# Side-chain substitutions in a minibinder against a MarR family regulator

A lone tyrosine sat at the centre of the binding site on the target, a MarR family EPS-associated transcriptional regulator from Alphaproteobacteria. Its ring projected from a helix lined with leucines and bordered by arginines and glutamates.

Target sequence: MAGRPTKLNESARFRALRLLEKKPDVSQRELAEEIGVSVGSANYVVRALIEKGLVKVANFKAAKDKRQYSYILTPKGLAEKAALTGRFLVKRLKEYEALRKEIEELRLEDRPRSGEGPEVSPVDEDGGR

Starting binder sequence: DLEKFEKMVELLMEMVEDLKEYFGEDDEDVQVAIAIMEEVKVLFRQLRRTGNKDRRLLYKFEEKMDILLSIIKRLIAEMMEEEDEDD

The predicted pose of the binder on its target:
Amino acid sequence: MAGRPTKLNESARFRALRLLEKKPDVSQRELAEEIGVSVGSANYVVRALIEKGLVKVANFKAAKDKRQYSYILTPKGLAEKAALTGRFLVKRLKEYEALRKEIEELRLEDRPRSGEGPEVSPVDEDGGR
Amino acid sequence: DLEKFEKMVELLMEMVEDLKEYFGEDDEDVQVAIAIMEEVKVLFRQLRRTGNKDRRLLYKFEEKMDILLSIIKRLIAEMMEEEDEDD
Repeated sequence: MAGRPTKLNESARFRALRLLEKKPDVSQRELAEEIGVSVGSANYVVRALIEKGLVKVANFKAAKDKRQYSYILTPKGLAEKAALTGRFLVKRLKEYEALRKEIEELRLEDRPRSGEGPEVSPVDEDGGR
Repeated sequence: DLEKFEKMVELLMEMVEDLKEYFGEDDEDVQVAIAIMEEVKVLFRQLRRTGNKDRRLLYKFEEKMDILLSIIKRLIAEMMEEEDEDD
């Protein structure tokens, strides 16, 4: 069976692009923690970003005990990050509004009246903040 | 309701963070959003302590969230307009 579409991986891709932009020299472990995946999966995500042309590897002189890599976003990677940012912002806004509506619906079920009958005009007893 | 409010606060925090990254900390609307976000966090902590029984506190909390949301919506709209105009 083919694996799931990359739709679930969009969140991992967005988080990876965001982190790499802030911390080009982040370790694979740090990346895994930020994305919420194993270190092996984080390595796979980074390689996929490189293969898609979203990220490039940049080297700097490593200490004697290991090489350190820096990652930079390509122009294509920056554009993808911006598009994902907008998409996830809209999604979060919709989630927020759905929760707000749930709370309002619960309140209407508790409210006995709306004030439609005997209208209280300008006074509304504005002292009620 | 506290569980729903907690999720709403988390969503606001995430949106403010993303907008701050996009527009920069120097953006005036972002600065206002950050300040209100801090007020929301303080009010939510107080709301958790009272178990959602303080009606005045609940009103202030929701009022601040509404103000913050208005700013967030404006910033999202500005971001979307810029993406449409990019060539």

The 87-residue binder met this surface with helices 1 and 3, surrounding target Tyr96 with its own Met8, Leu11, Leu12 and Leu69. Each variant carried substitutions in the best binder so far, called the reference. All structures and binding changes were computational predictions, with none measured experimentally.

## 1. Met8, Glu14, Leu19 and Leu69

Glutamine in place of Met8, alanine in place of Glu14, phenylalanine in place of Leu19 and lysine in place of Leu69 ranked far worse. Ala14 lost the salt bridge to target Arg92. Lys69 left target Leu93, took over binder Lys73's bridge to target Glu97 and approached the like-charged target Arg100. Adding polarity to the nonpolar face probably contributed.

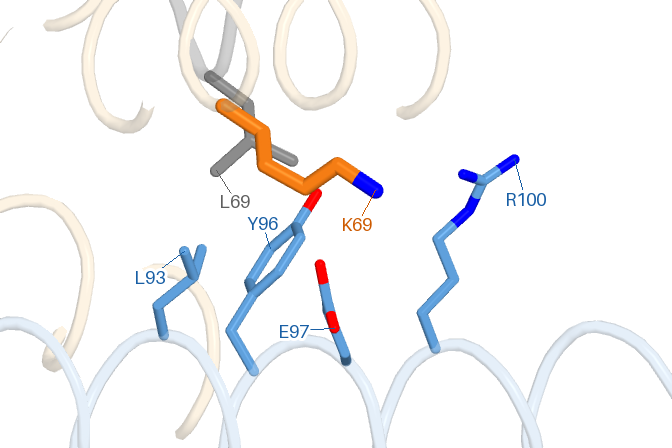
Lysine (orange) in place of Leu69 (gray), with target Leu93, Tyr96, Glu97 and Arg100 (blue). Here and below, any dashes link polar atoms that lie close in one sampled model; the text follows the consensus of the predictions, so the two can differ.

## 2. Glu6 and Tyr59

Arginine in place of both Glu6 and Tyr59 left the ranking about the same. Neither position held a steady target contact before or after.

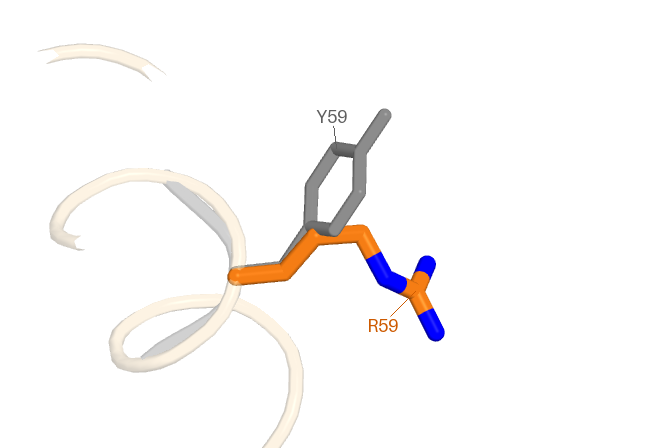
Arginine in place of Tyr59, with the reference overlaid on the new pose and no target residue nearby.

## 3. Leu12, Leu58, Glu62 and Asp66

Alanine, tyrosine, leucine and methionine in place of Leu12, Leu58, Glu62 and Asp66, respectively, were predicted to weaken binding greatly. The variant could not be placed reliably. In the reference, Leu12 touched target Tyr96, and the two acids paired with target Arg107 and Arg100, so losing these interactions was a plausible cause.

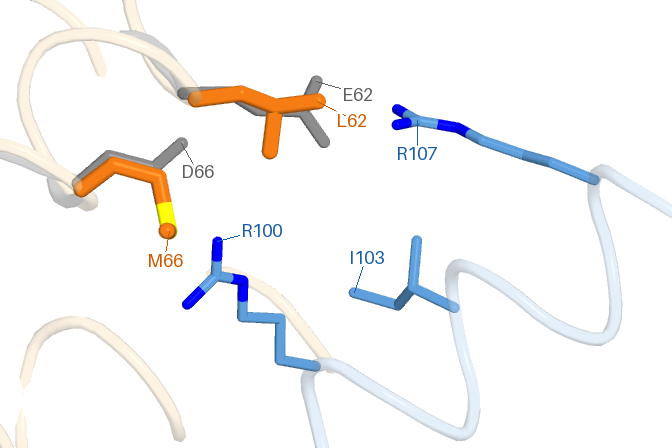
Methionine in place of Asp66 and leucine in place of Glu62, overlaid on the reference pose beside target Arg100, Ile103 and Arg107.

## 4. Lys4, Leu11, Lys60 and Lys73

With tryptophan, alanine, tyrosine and isoleucine in place of Lys4, Leu11, Lys60 and Lys73, the binder ranked worse. Its pose shifted, moving position 4 from target Leu99, Glu102 and Ile103 to target Arg92, Leu93 and Tyr96. The lost lysine bridges to target Glu102 and Glu97 may have helped align the helices.

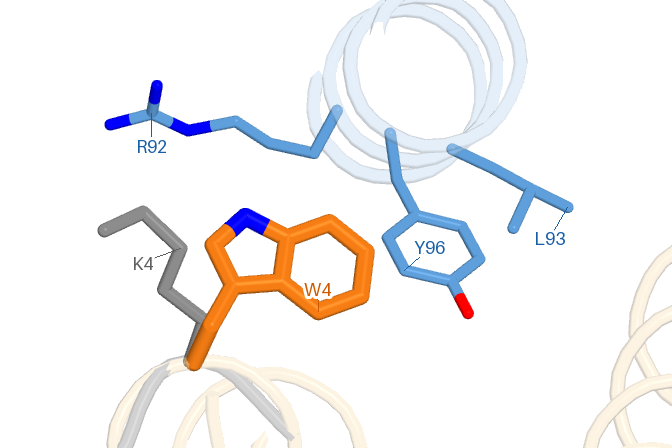
Tryptophan in place of Lys4 near target Arg92, Leu93 and Tyr96, with the reference overlaid on the new pose.

## 5. Phe5 and Glu6

Tyrosine in place of Phe5 and arginine in place of Glu6 left predicted binding essentially unchanged. Tyr5 kept the contact with target Ile103 and added a hydrogen bond to target Arg107, without evident benefit.

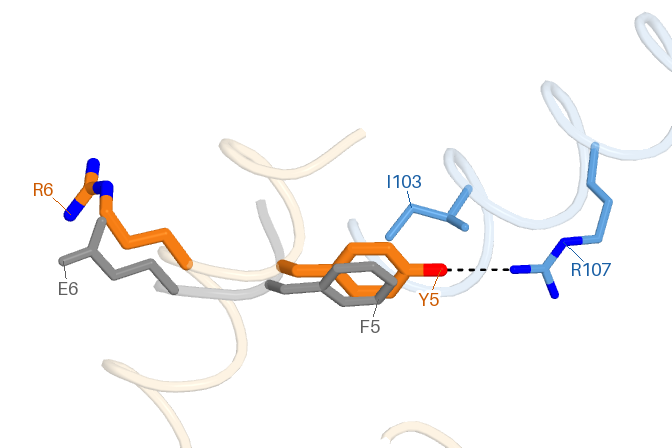
Tyrosine in place of Phe5 and arginine in place of Glu6, with target Ile103 and Arg107.

## 6. Met15, Leu69, Lys73 and Ile76

Isoleucine, phenylalanine, alanine and valine in place of Met15, Leu69, Lys73 and Ile76 were predicted to weaken binding. Nonpolar contacts largely persisted and new ones appeared, but Ala73 could not bridge to target Glu97 and scarcely reached target Leu93. The added packing apparently did not compensate.

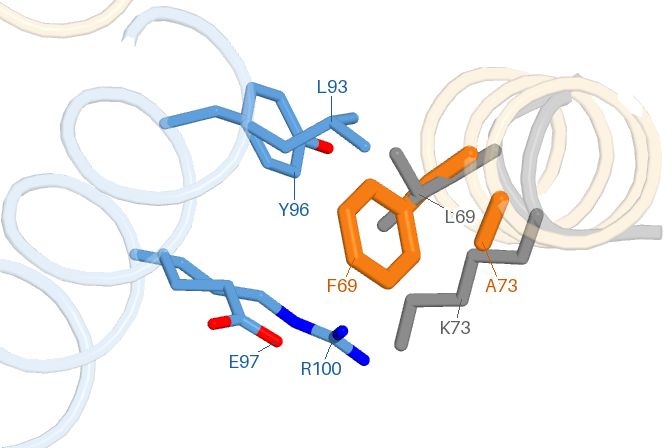
Phenylalanine in place of Leu69 and alanine in place of Lys73, with target Leu93, Tyr96, Glu97 and Arg100.

## 7. Asp1, Phe5, Met15 and Met65

A variant with valine, tryptophan, isoleucine and tyrosine in place of Asp1, Phe5, Met15 and Met65 ranked far worse. No dependable pose emerged to explain why. The larger rings may have crowded target Ile103 and Tyr96, or branched isoleucine may have fitted less well than flexible methionine.

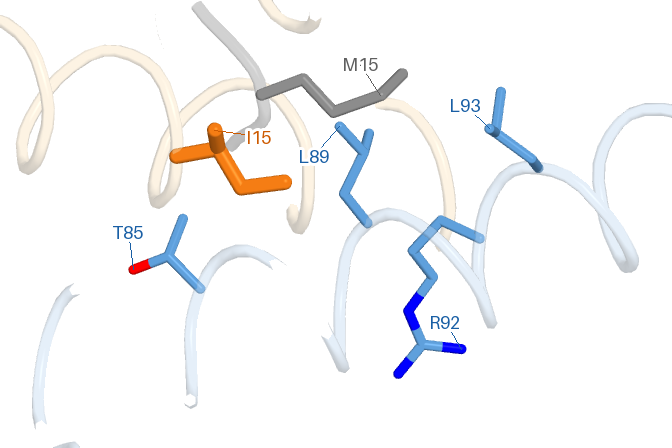
Isoleucine in place of Met15, with target Thr85, Leu89, Arg92 and Leu93.

## 8. Lys4, Phe5, Leu11 and Ile76

Phenylalanine, valine, arginine and valine in place of Lys4, Phe5, Leu11 and Ile76 were predicted to weaken binding sharply. The pose was uncertain. The original arrangement would have put Arg11 beside target Arg92 and deprived target Glu102 of its partner, both probably unfavorable.

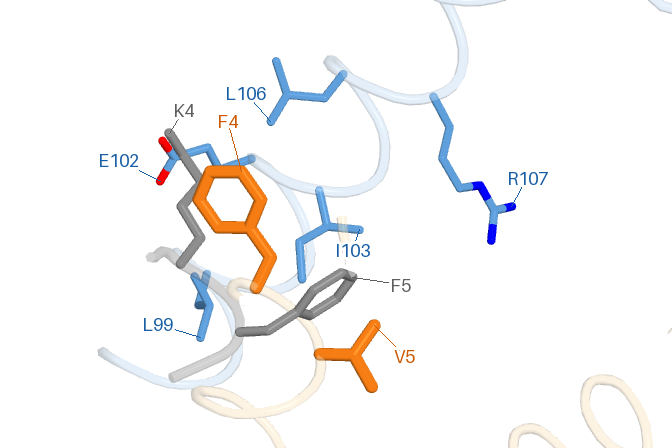
Phenylalanine in place of Lys4 and valine in place of Phe5, with target Leu99, Glu102 and Ile103.

## 9. Lys4, Glu17, Asp18 and Met79

Arginine, aspartate, valine and phenylalanine in place of Lys4, Glu17, Asp18 and Met79 ranked better, and this variant became the reference. Asp18 had bridged to target Arg18 and Arg92, whereas Val18 nestled against target Phe14, Arg18, Phe88 and Leu89. On helix 3, Phe79 lay over target Thr85 and Gly86, where glycine left room for a ring. Arg4 kept the bridge to target Glu102, while Asp17 lost the one to target Lys22. Nonpolar burial plausibly outweighed the lost charge pairs, although no substitution was isolated.

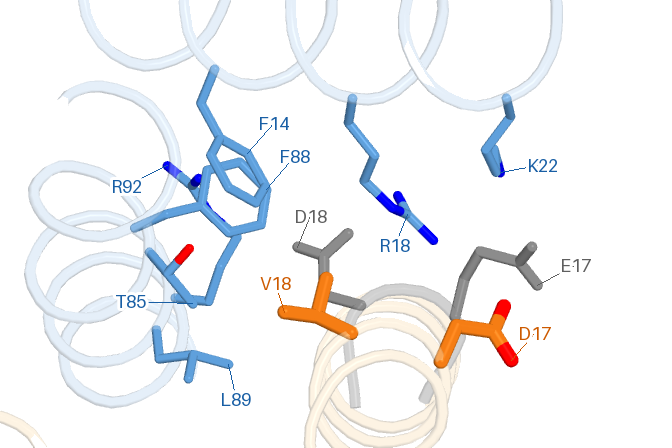
Valine in place of Asp18 and aspartate in place of Glu17, with target Phe14, Arg18, Lys22, Phe88, Leu89 and Arg92.

## 10. Phe5, Leu11, Met65 and Lys73

With leucine, tyrosine, phenylalanine and asparagine in place of Phe5, Leu11, Met65 and Lys73, predicted binding weakened. Tyr11 kept leucine's contacts and also reached target Leu99, but the shorter, neutral Asn73 lost the bridge to target Glu97. That loss recurred from variants 1, 4 and 6, suggesting that it mattered.

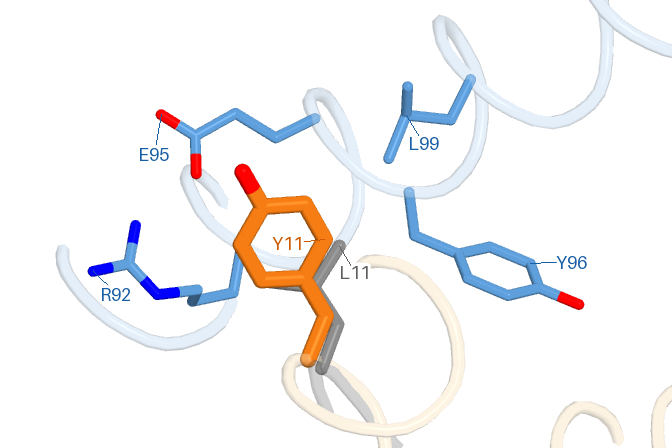
Tyrosine in place of Leu11, with target Arg92, Glu95, Tyr96 and Leu99.

## 11. Lys7 and Leu12

Arginine in place of Lys7 and glutamine in place of Leu12 were predicted to strengthen binding, and both were carried into the reference. Arg7 stayed against target Leu99 and gained a salt bridge to target Glu95, despite the nearby positive charge of target Arg92. Gln12 still packed against target Tyr96, and its polarity allowed a new hydrogen bond to that residue. Either helix 1 substitution could have supplied the gain.

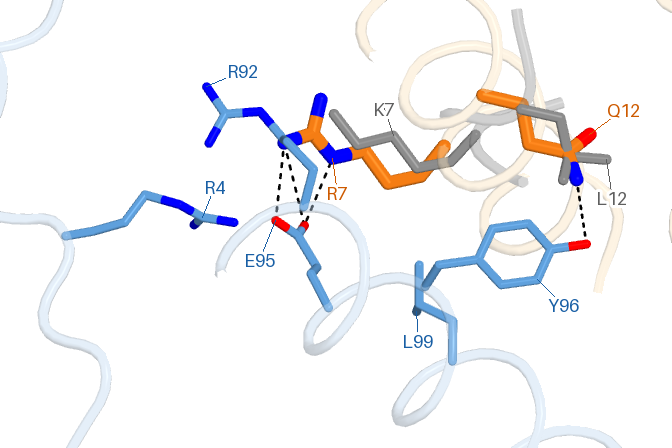
Arginine in place of Lys7 and glutamine in place of Leu12, with target Arg92, Glu95, Tyr96 and Leu99.

## 12. Glu25 and Met65

Proline in place of Glu25 and alanine in place of Met65 ranked worse. Met65 had rested against target Tyr96, which alanine hardly reached. Position 25 had no steady target contact, although proline might have strained its loop.

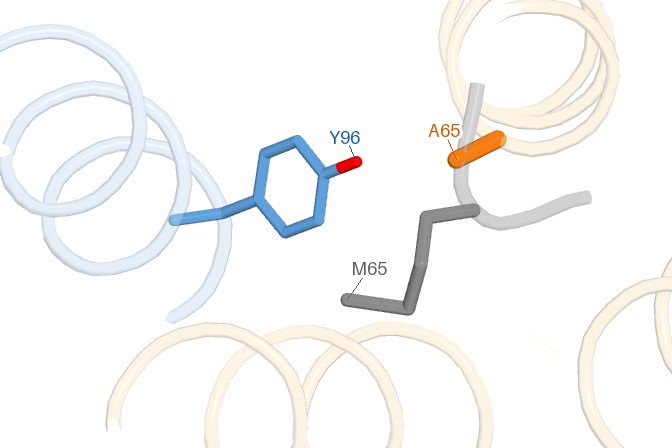
Alanine in place of Met65, with target Tyr96.

## 13. Glu14, Glu21, Glu38 and Arg55

Glutamine, aspartate, lysine and lysine in place of Glu14, Glu21, Glu38 and Arg55 ranked about level with the reference. Gln14 replaced a salt bridge to target Arg92 with a hydrogen bond, and Asp21 preserved the bridges to target Arg18 and Lys22. The other positions lay outside the interface.

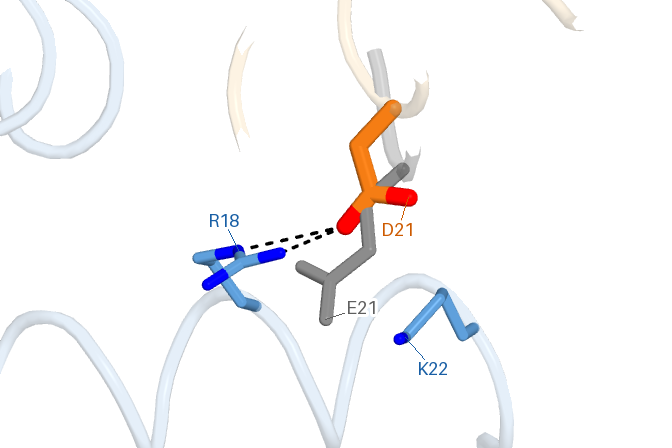
Aspartate in place of Glu21, with target Arg18 and Lys22.

## 14. Gln12, Phe79, Met80 and Glu83

Leucine, tyrosine, phenylalanine and valine in place of Gln12, Phe79, Met80 and Glu83 were predicted to weaken binding. Leu12 gave up the hydrogen bond to target Tyr96. Tyr79 and Val83 disengaged, while Phe80 covered target Thr85, Gly86 and Leu89 instead. Tyrosine's hydroxyl may have suited this largely nonpolar patch poorly.

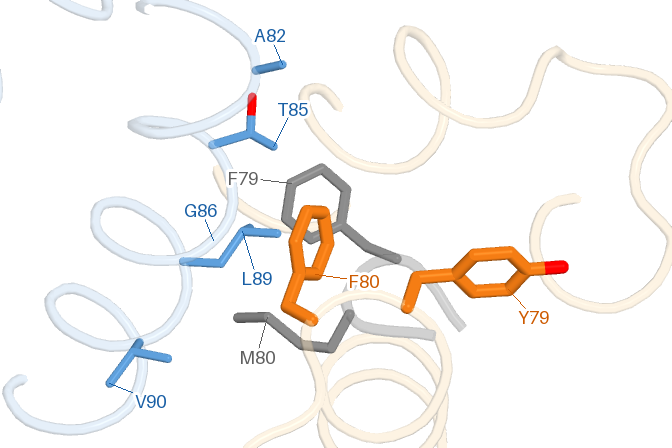
Phenylalanine in place of Met80 and tyrosine in place of Phe79, with target Ala82, Thr85, Gly86 and Leu89.

## 15. Arg7, Val18, Glu21 and Glu83

With methionine, alanine, lysine and arginine in place of Arg7, Val18, Glu21 and Glu83, the variant ranked worse. Met7 lost the bridge to target Glu95, and Ala18 no longer reached target Phe14 or Leu89. Lys21 exchanged attraction to target Arg18 and Lys22 for probable repulsion from the former. Each may have contributed.

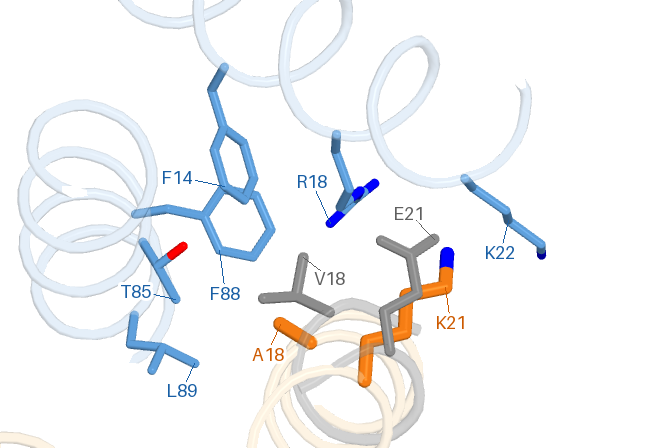
Alanine in place of Val18 and lysine in place of Glu21, with target Phe14, Arg18, Lys22, Phe88 and Leu89.

## 16. Glu14 and Glu21

Glutamine in place of Glu14 and aspartate in place of Glu21 made no appreciable difference to predicted binding. As in variant 13, target Arg92, Arg18 and Lys22 all retained polar partners.

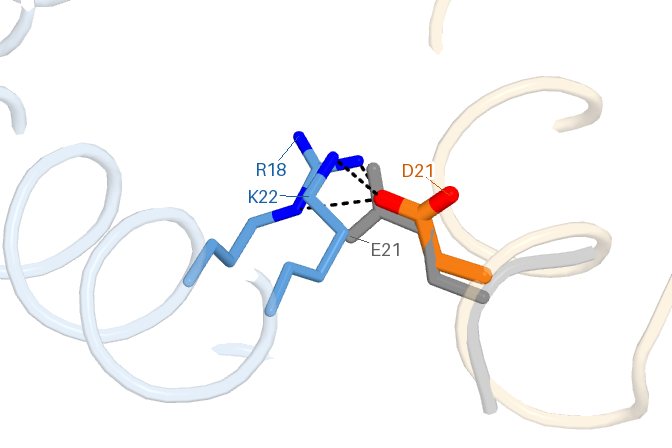
Aspartate in place of Glu21, beside target Arg18 and Lys22.

## 17. Glu3 and Arg49

Alanine in place of both Glu3 and Arg49 ranked much like the reference. These positions, on helices 1 and 2, made no lasting target contact in either form.

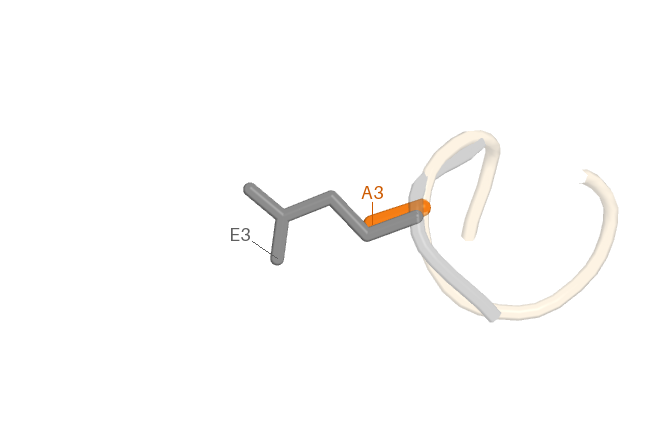
Alanine in place of Glu3, with no target residue nearby.

## Final design and target preferences

Variant 11 was the best overall and ranked better than the start. It carried Arg4, Asp17, Val18 and Phe79 from variant 9, plus Arg7 and Gln12, and its interface was predicted with confidence.

Final binder sequence: DLERFERMVELQMEMVDVLKEYFGEDDEDVQVAIAIMEEVKVLFRQLRRTGNKDRRLLYKFEEKMDILLSIIKRLIAEFMEEEDEDD

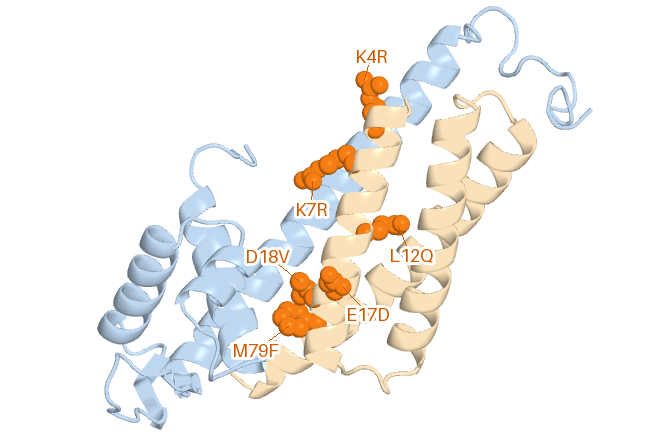
The final complex, with the target pale blue, the binder pale orange and side chains differing from the start as orange spheres.

The predictions favored a nonpolar binder core of Met8, Leu11, Met15, Met65 and Leu69 along target Leu89, Leu93, Tyr96 and Leu99, with a hydrogen-bonding side chain at binder position 12. They also favored valine at binder position 18 against target Phe14 and Phe88, and phenylalanine at position 79 over target Gly86.

Around that core, they favored complementary charges: basic residues at binder positions 4, 7 and 73 for target Glu102, Glu95 and Glu97, an acid at position 21 for target Arg18 and Lys22, and acids at positions 62 and 66 for target Arg107 and Arg100. Binder position 14 accepted glutamate or glutamine.

The predictions disfavored positive charge at binder positions 11, 21 and 69, alanine at positions 18 and 65, and removal of Lys73. Because substitutions always came in groups, these preferences for individual positions remained inferences.